Side-chain swaps in a nanobody against an Arthrobacter DUF6221 protein

The target is a DUF6221 family protein from Arthrobacter: MADIIEFLEARLSEDEAESLDSLEREPCPESWANIIATRILLECAVKRKIIAHFNRIDWDYEPAGDQDYMEKFLFIIAEPYMDHPDYQPDWRQ

The starting nanobody, numbered sequentially along its chain: QLQLVESGGGLVQAGGSMRLSCAASRNDDNMEMGWHRQAPGKQRELVAKILLERIVYADSVKGRFTISRDNTKNTVYLQMNSLKVEDTAVYYCAAFFVREGEAYWGQGTQVTVSS

Structure prediction before any mutation:
Amino acid sequence: MADIIEFLEARLSEDEAESLDSLEREPCPESWANIIATRILLECAVKRKIIAHFNRIDWDYEPAGDQDYMEKFLFIIAEPYMDHPDYQPDWRQ
Amino acid sequence: QLQLVESGGGLVQAGGSMRLSCAASRNDDNMEMGWHRQAPGKQRELVAKILLERIVYADSVKGRFTISRDNTKNTVYLQMNSLKVEDTAVYYCAAFFVREGEAYWGQGTQVTVSS
């Protein structure tokens, strides 16, 4: 069974690789290709900060309900990837 | 409005090094910044760009040029090593805010590499 964090990290790496390739091929900053790649990279950085925050929480000191709440946030940021074959149906909110 | 001011250009012998600076009139961590160049009779081309921690280089400069950014000074740098005569061009600083959809350009600084 795939871990939600492993799933997200794989999908973010794929999005980042496509976006970096697009930036490399597109010299004009105002082109649609550069705009789309730039937006995706900025959004991936935010999603990675959320994952990093979740991974740094010391769950020994937090109520169990807080852990469930934060995990549901990860399920929410996985929604753009629902069509991926590794997506697990029980992550759906 | 954003103002971009390039500096550091000039004449250098092949094999030498040079550092360009571009000072921006305001700072935004999400601003894409980079360097482009235009040699005589050629189209303007990308040299390097930086967005957050992600860096892109043109193939012709990989391993020789390094872009870096100092947000405390609102400044981006281009360190150019192992310079070649074909690096001779006017170098332009560029900045792009994705929210605005427009690029800002400096006036350019001449880099001349003599053999």

All structures and changes in binding described here come from prediction, not measurement.

The first variant, F96Y in CDR3, is predicted to bind more weakly than the start. It adds a hydroxyl to the ring, but neither version can be placed reliably on the target, so contacts offer no explanation.

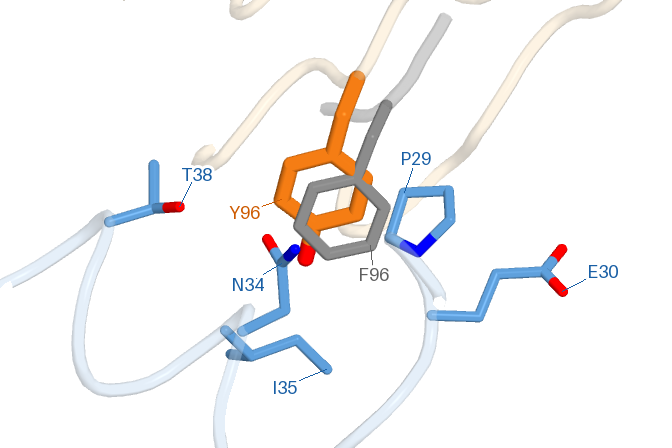
F96Y, with the old side chain gray, the new one orange, and target residues including Pro29, Ile35 and Thr38 blue. These views use one predicted model apiece and draw its polar contacts as dashes; the text counts only contacts that most of the models share.

Pairing E32D in CDR1 with V98Y in CDR3 is expected to reduce affinity. One swap shortens an acid and the other adds a bulky ring, with the binding mode still uncertain.

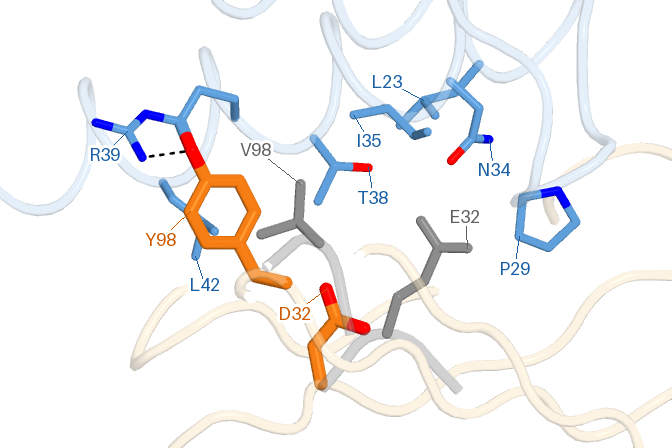
E32D and V98Y with target Asn34, Thr38, Arg39 and Leu42.

K49D and L51Q in CDR2, together with F96L, are computed to be unfavorable. A charge reversal, a new polar group and a lost ring arrive at once, without a dependable structure to separate their effects.

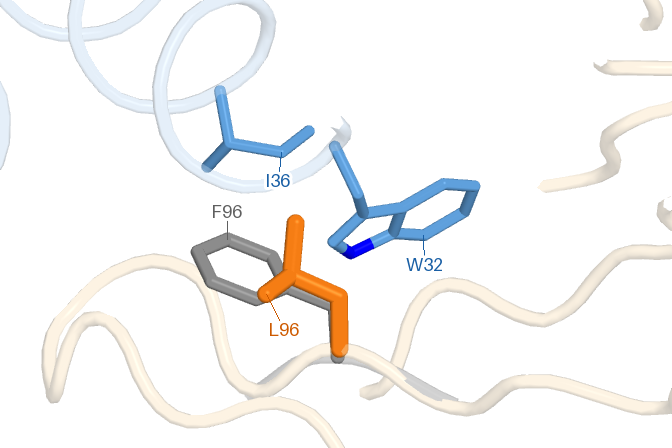
F96L with target Trp32 and Ile36, the old binder overlaid on the new pose.

With Y57L and F96W, the nanobody is less likely to bind, by the model. Removing a CDR2 aromatic while enlarging one in CDR3 leaves the placement unresolved, and the start remains the working design.

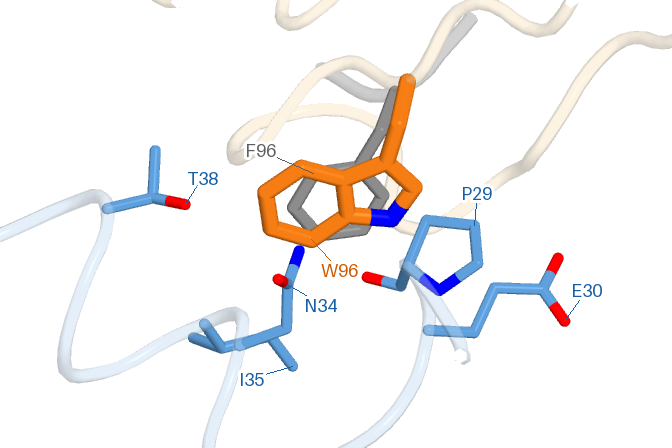
F96W with target Pro29, Glu30, Ile35 and Thr38.

E32Q alone is predicted to improve binding. A credible complex now emerges, in which binder Gln32 hydrogen-bonds to Asn34 and Thr38 on a target helix. Glutamine keeps glutamate's reach but drops the charge and can donate hydrogen bonds, which probably suits these neutral polar partners. The swap is kept.

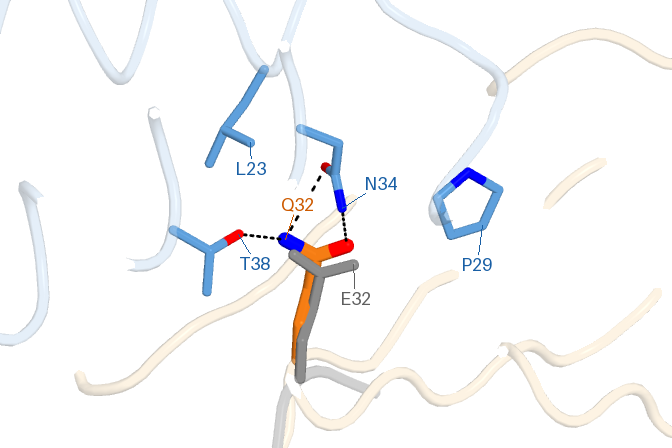
E32Q with target Leu23, Pro29, Asn34 and Thr38.

E102H leaves predicted binding about the same. Both glutamate and histidine only graze target Glu30, so this CDR3 side chain seems to matter little, and Glu102 stays.

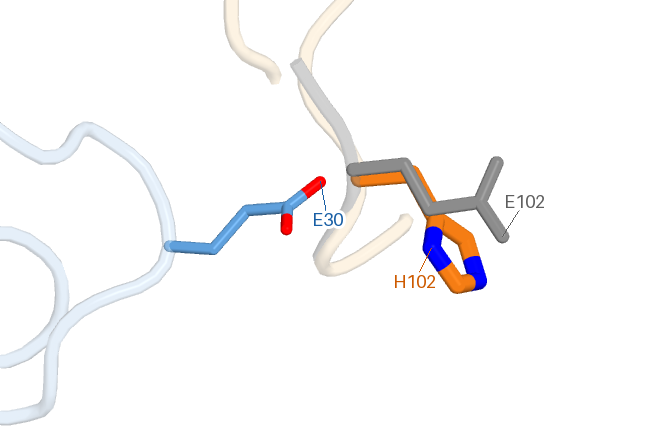
E102H with target Glu30.

Combining L51F with E102N is predicted to impair binding. Binder Leu51 had nestled against target Thr38, Leu41 and Leu42, and the variant no longer docks convincingly. Since position 102 tolerated histidine, a ring too bulky for the leucine's site is the likelier cause, though it is not tested alone.

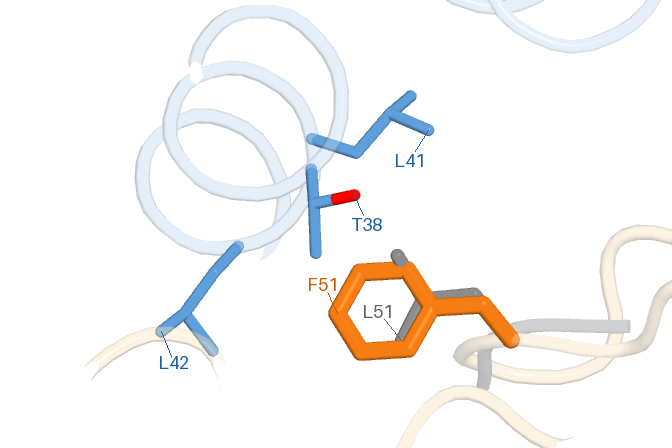
L51F with target Thr38, Leu41 and Leu42.

G101K is computed to be roughly neutral. The glycine skims target Glu30, whereas lysine lies against Ile35. That contact brings no clear benefit, so the swap is not carried forward.

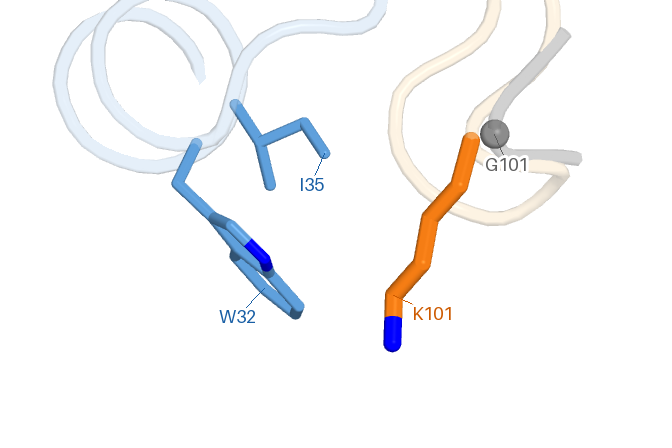
G101K with target Trp32 and Ile35.

A variant carrying F96L and A103V is predicted to bind more tightly. Binder Phe96 touched target Pro29, Glu30 and Ile35, while leucine sits against Ile35 and Thr38. Val103 keeps the alanine's contact with target Pro29 and Glu30, though a backbone hydrogen bond to Glu30 goes.

Elsewhere, binder His36, Lys49 and Arg54 gain packing against target Pro29, Leu23 and Leu41, respectively, while binder Val56 leaves target Leu20. Like charges also separate: binder Arg54 from target Arg48, and binder Asp59 from target Glu24. The nanobody may be settling into a better overall fit, and both swaps enter the working design.

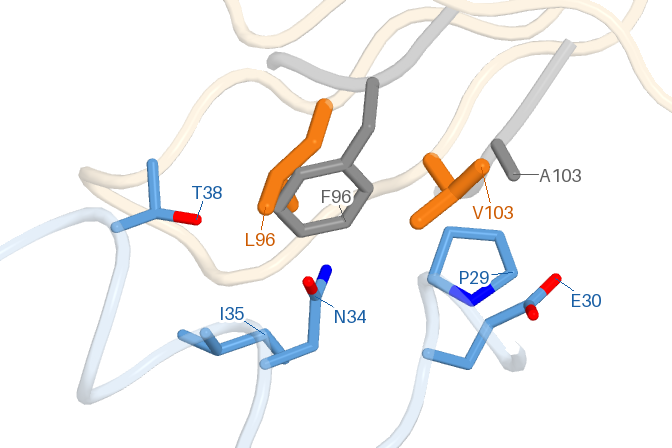
F96L and A103V with target Pro29, Glu30, Ile35 and Thr38.

N30Q, L51K and L96M together are expected to reduce affinity sharply. Previously, binder Asn30 met target Leu42, Leu51 met Thr38, Leu41 and Leu42, and Leu96 met Ile35 and Thr38. Now there is no trustworthy complex. Putting lysine's charge on a largely hydrophobic patch is plausibly costly, but the other swaps may contribute.

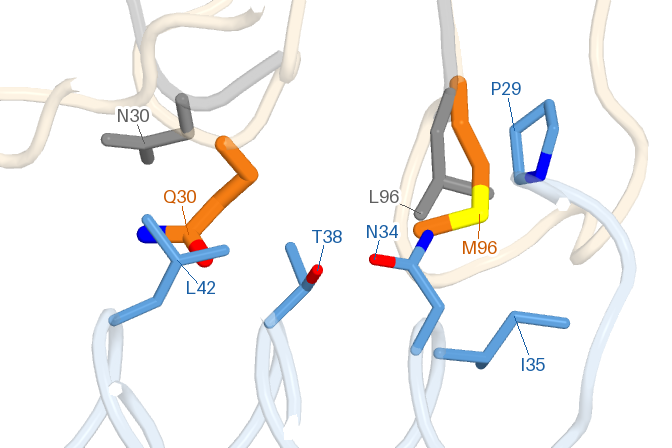
N30Q and L96M overlaid on the earlier pose, with target Ile35, Thr38 and Leu42.

L96I plus G101A makes binding less likely, by the model. Isoleucine touches target Pro29 instead of Ile35 and Thr38, Ala101 finds no lasting partner where glycine brushed Ile35, and binder Arg54 loses target Leu41. Branching nearer the backbone at 96 may fit the helix less well.

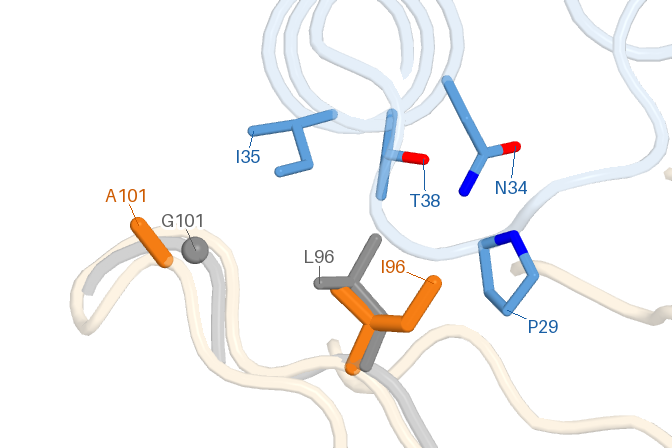
L96I and G101A with target Pro29, Ile35 and Thr38.

The CDR3 swaps F97D, V98A and G101P are computed to be favorable. Position 97 has no persistent target contact either way. Val98 reached target Ile35, Thr38, Arg39 and Leu42, of which alanine retains only Thr38, while Pro101 now rests against Trp32 and Ile35. Proline may stiffen the loop as well as add nonpolar contact, and aspartate may suit an outward-facing spot. Credit cannot be divided, and all three are kept.

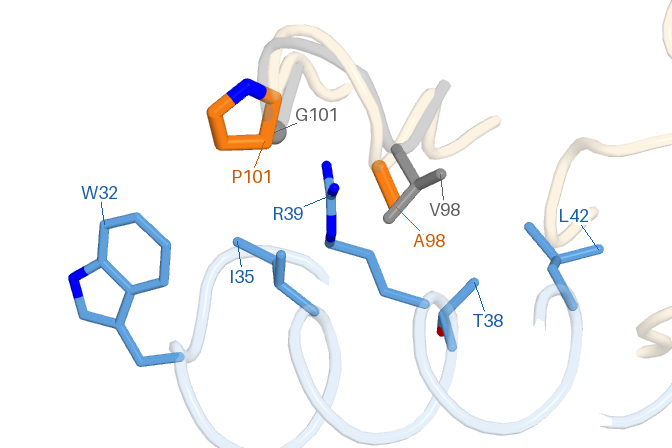
V98A and G101P with target Trp32, Ile35 and Thr38.

With L51D and R99S, the nanobody is predicted to bind much more weakly. Its placement becomes uncertain. Binder Arg99 hardly reached target Arg39, so suspicion falls mainly on the acid replacing Leu51 beside target Leu41 and Leu42, which offer a carboxylate no compensation for shedding water.

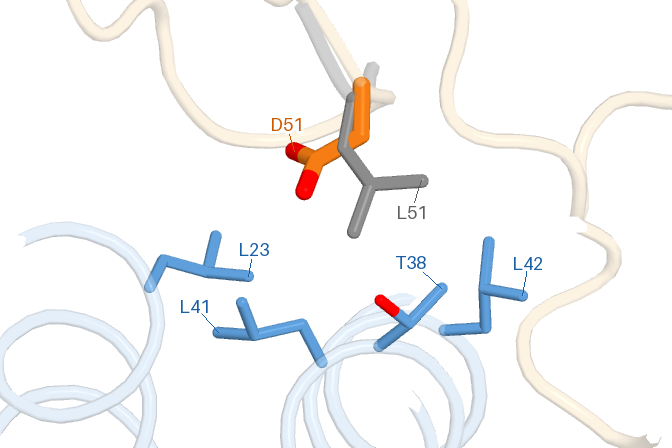
L51D overlaid on the earlier pose, with target Thr38, Leu41 and Leu42.

Q32N with V103N is predicted to impair binding severely. No reliable complex remains. The shorter amide at 32 may fall short of target Asn34 and Thr38, and a polar residue at 103 may cover target Pro29 less well than valine. Either or both could be responsible.

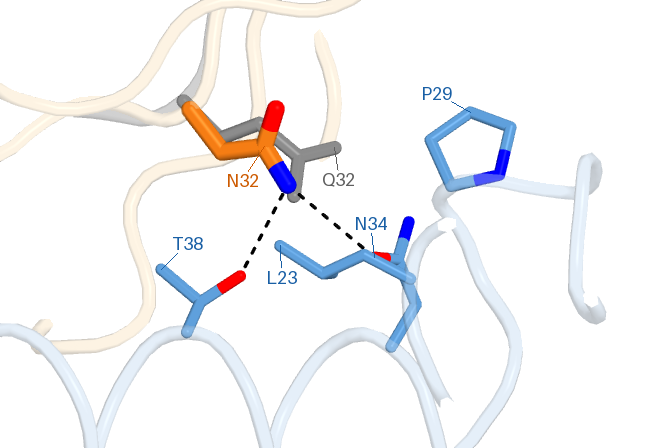
Q32N with target Leu23, Pro29, Asn34 and Thr38.

N30M and L96M are computed to be strongly unfavorable together. The methionines keep the same target partners, Leu42 for position 30 and Ile35 and Thr38 for 96, although binder Pro101 loses target Trp32. That hardly explains so large a drop.

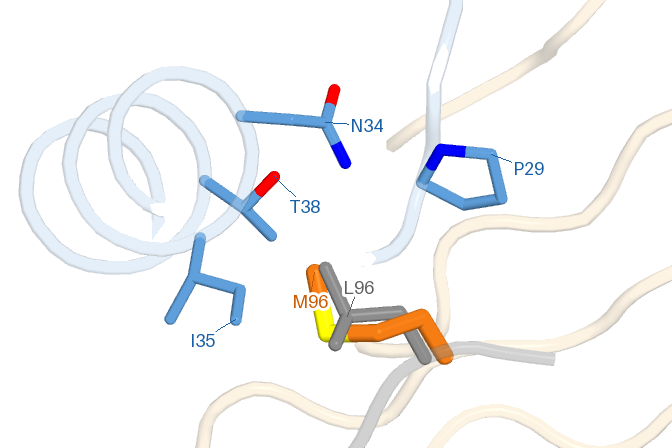
L96M with target Pro29, Asn34, Ile35 and Thr38.

R54I with R99Y is expected to enhance affinity. Ile54 keeps contact with target Leu41 but gives up the arginine's salt bridge to Glu16 and its packing against Leu20. Where Arg99 only brushed target Arg39, tyrosine lies against it and hydrogen-bonds to Glu43. Replacing a like charge with a hydrogen-bonding ring may outweigh the losses at 54, though neither swap is isolated. Both are kept.

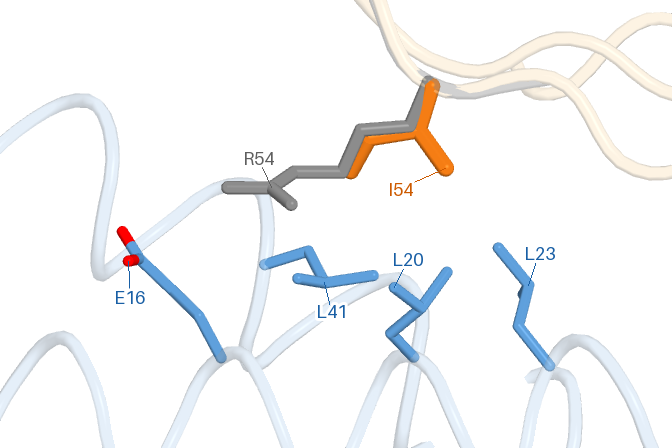
R54I with target Glu16, Leu20, Leu23 and Leu41.

The best design overall carries E32Q, R54I, F96L, F97D, V98A, R99Y, G101P and A103V. It has a confidently modelled interface and is predicted to bind far more tightly than the start.

Its sequence: QLQLVESGGGLVQAGGSMRLSCAASRNDDNMQMGWHRQAPGKQRELVAKILLEIIVYADSVKGRFTISRDNTKNTVYLQMNSLKVEDTAVYYCAALDAYEPEVYWGQGTQVTVSS

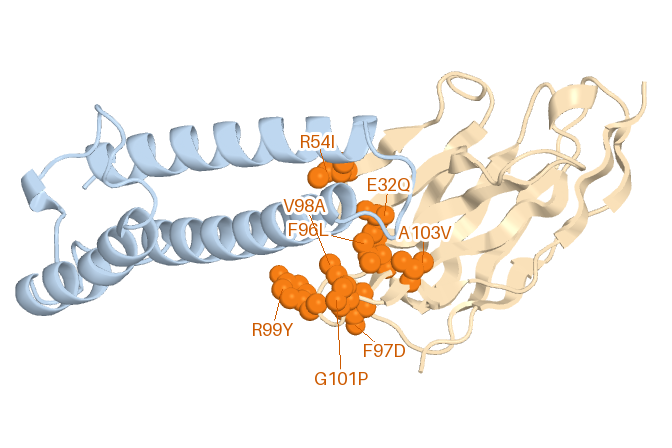
The final complex, with the target pale blue, the binder pale orange and side chains that differ from the start as orange spheres.

The predictions favor a binder that covers the target's helical face from Asn34 to Glu43 and the loop around Pro29. The clearest preference is glutamine at binder position 32, bonding to target Asn34 and Thr38. Around it, they favor leucine at 51 for the Leu41 and Leu42 patch, leucine at 96 and proline at 101 for Ile35, valine at 103 for Pro29, and tyrosine at 99 for Arg39 and Glu43, though these rest on combined swaps. Alanine suffices at 98 and isoleucine at 54. Unchanged binder residues add support: Lys49 hydrogen-bonds to target Asn34 and the backbone of Leu23 and Glu26, while framework His36 and Trp105 meet target Pro29.

The predictions argue against an acid at 32 and, with less certainty about individual blame, against charge or a ring at 51, asparagine at 32 or 103, aromatics, isoleucine or methionine at 96, and longer replacements for binder Asn30.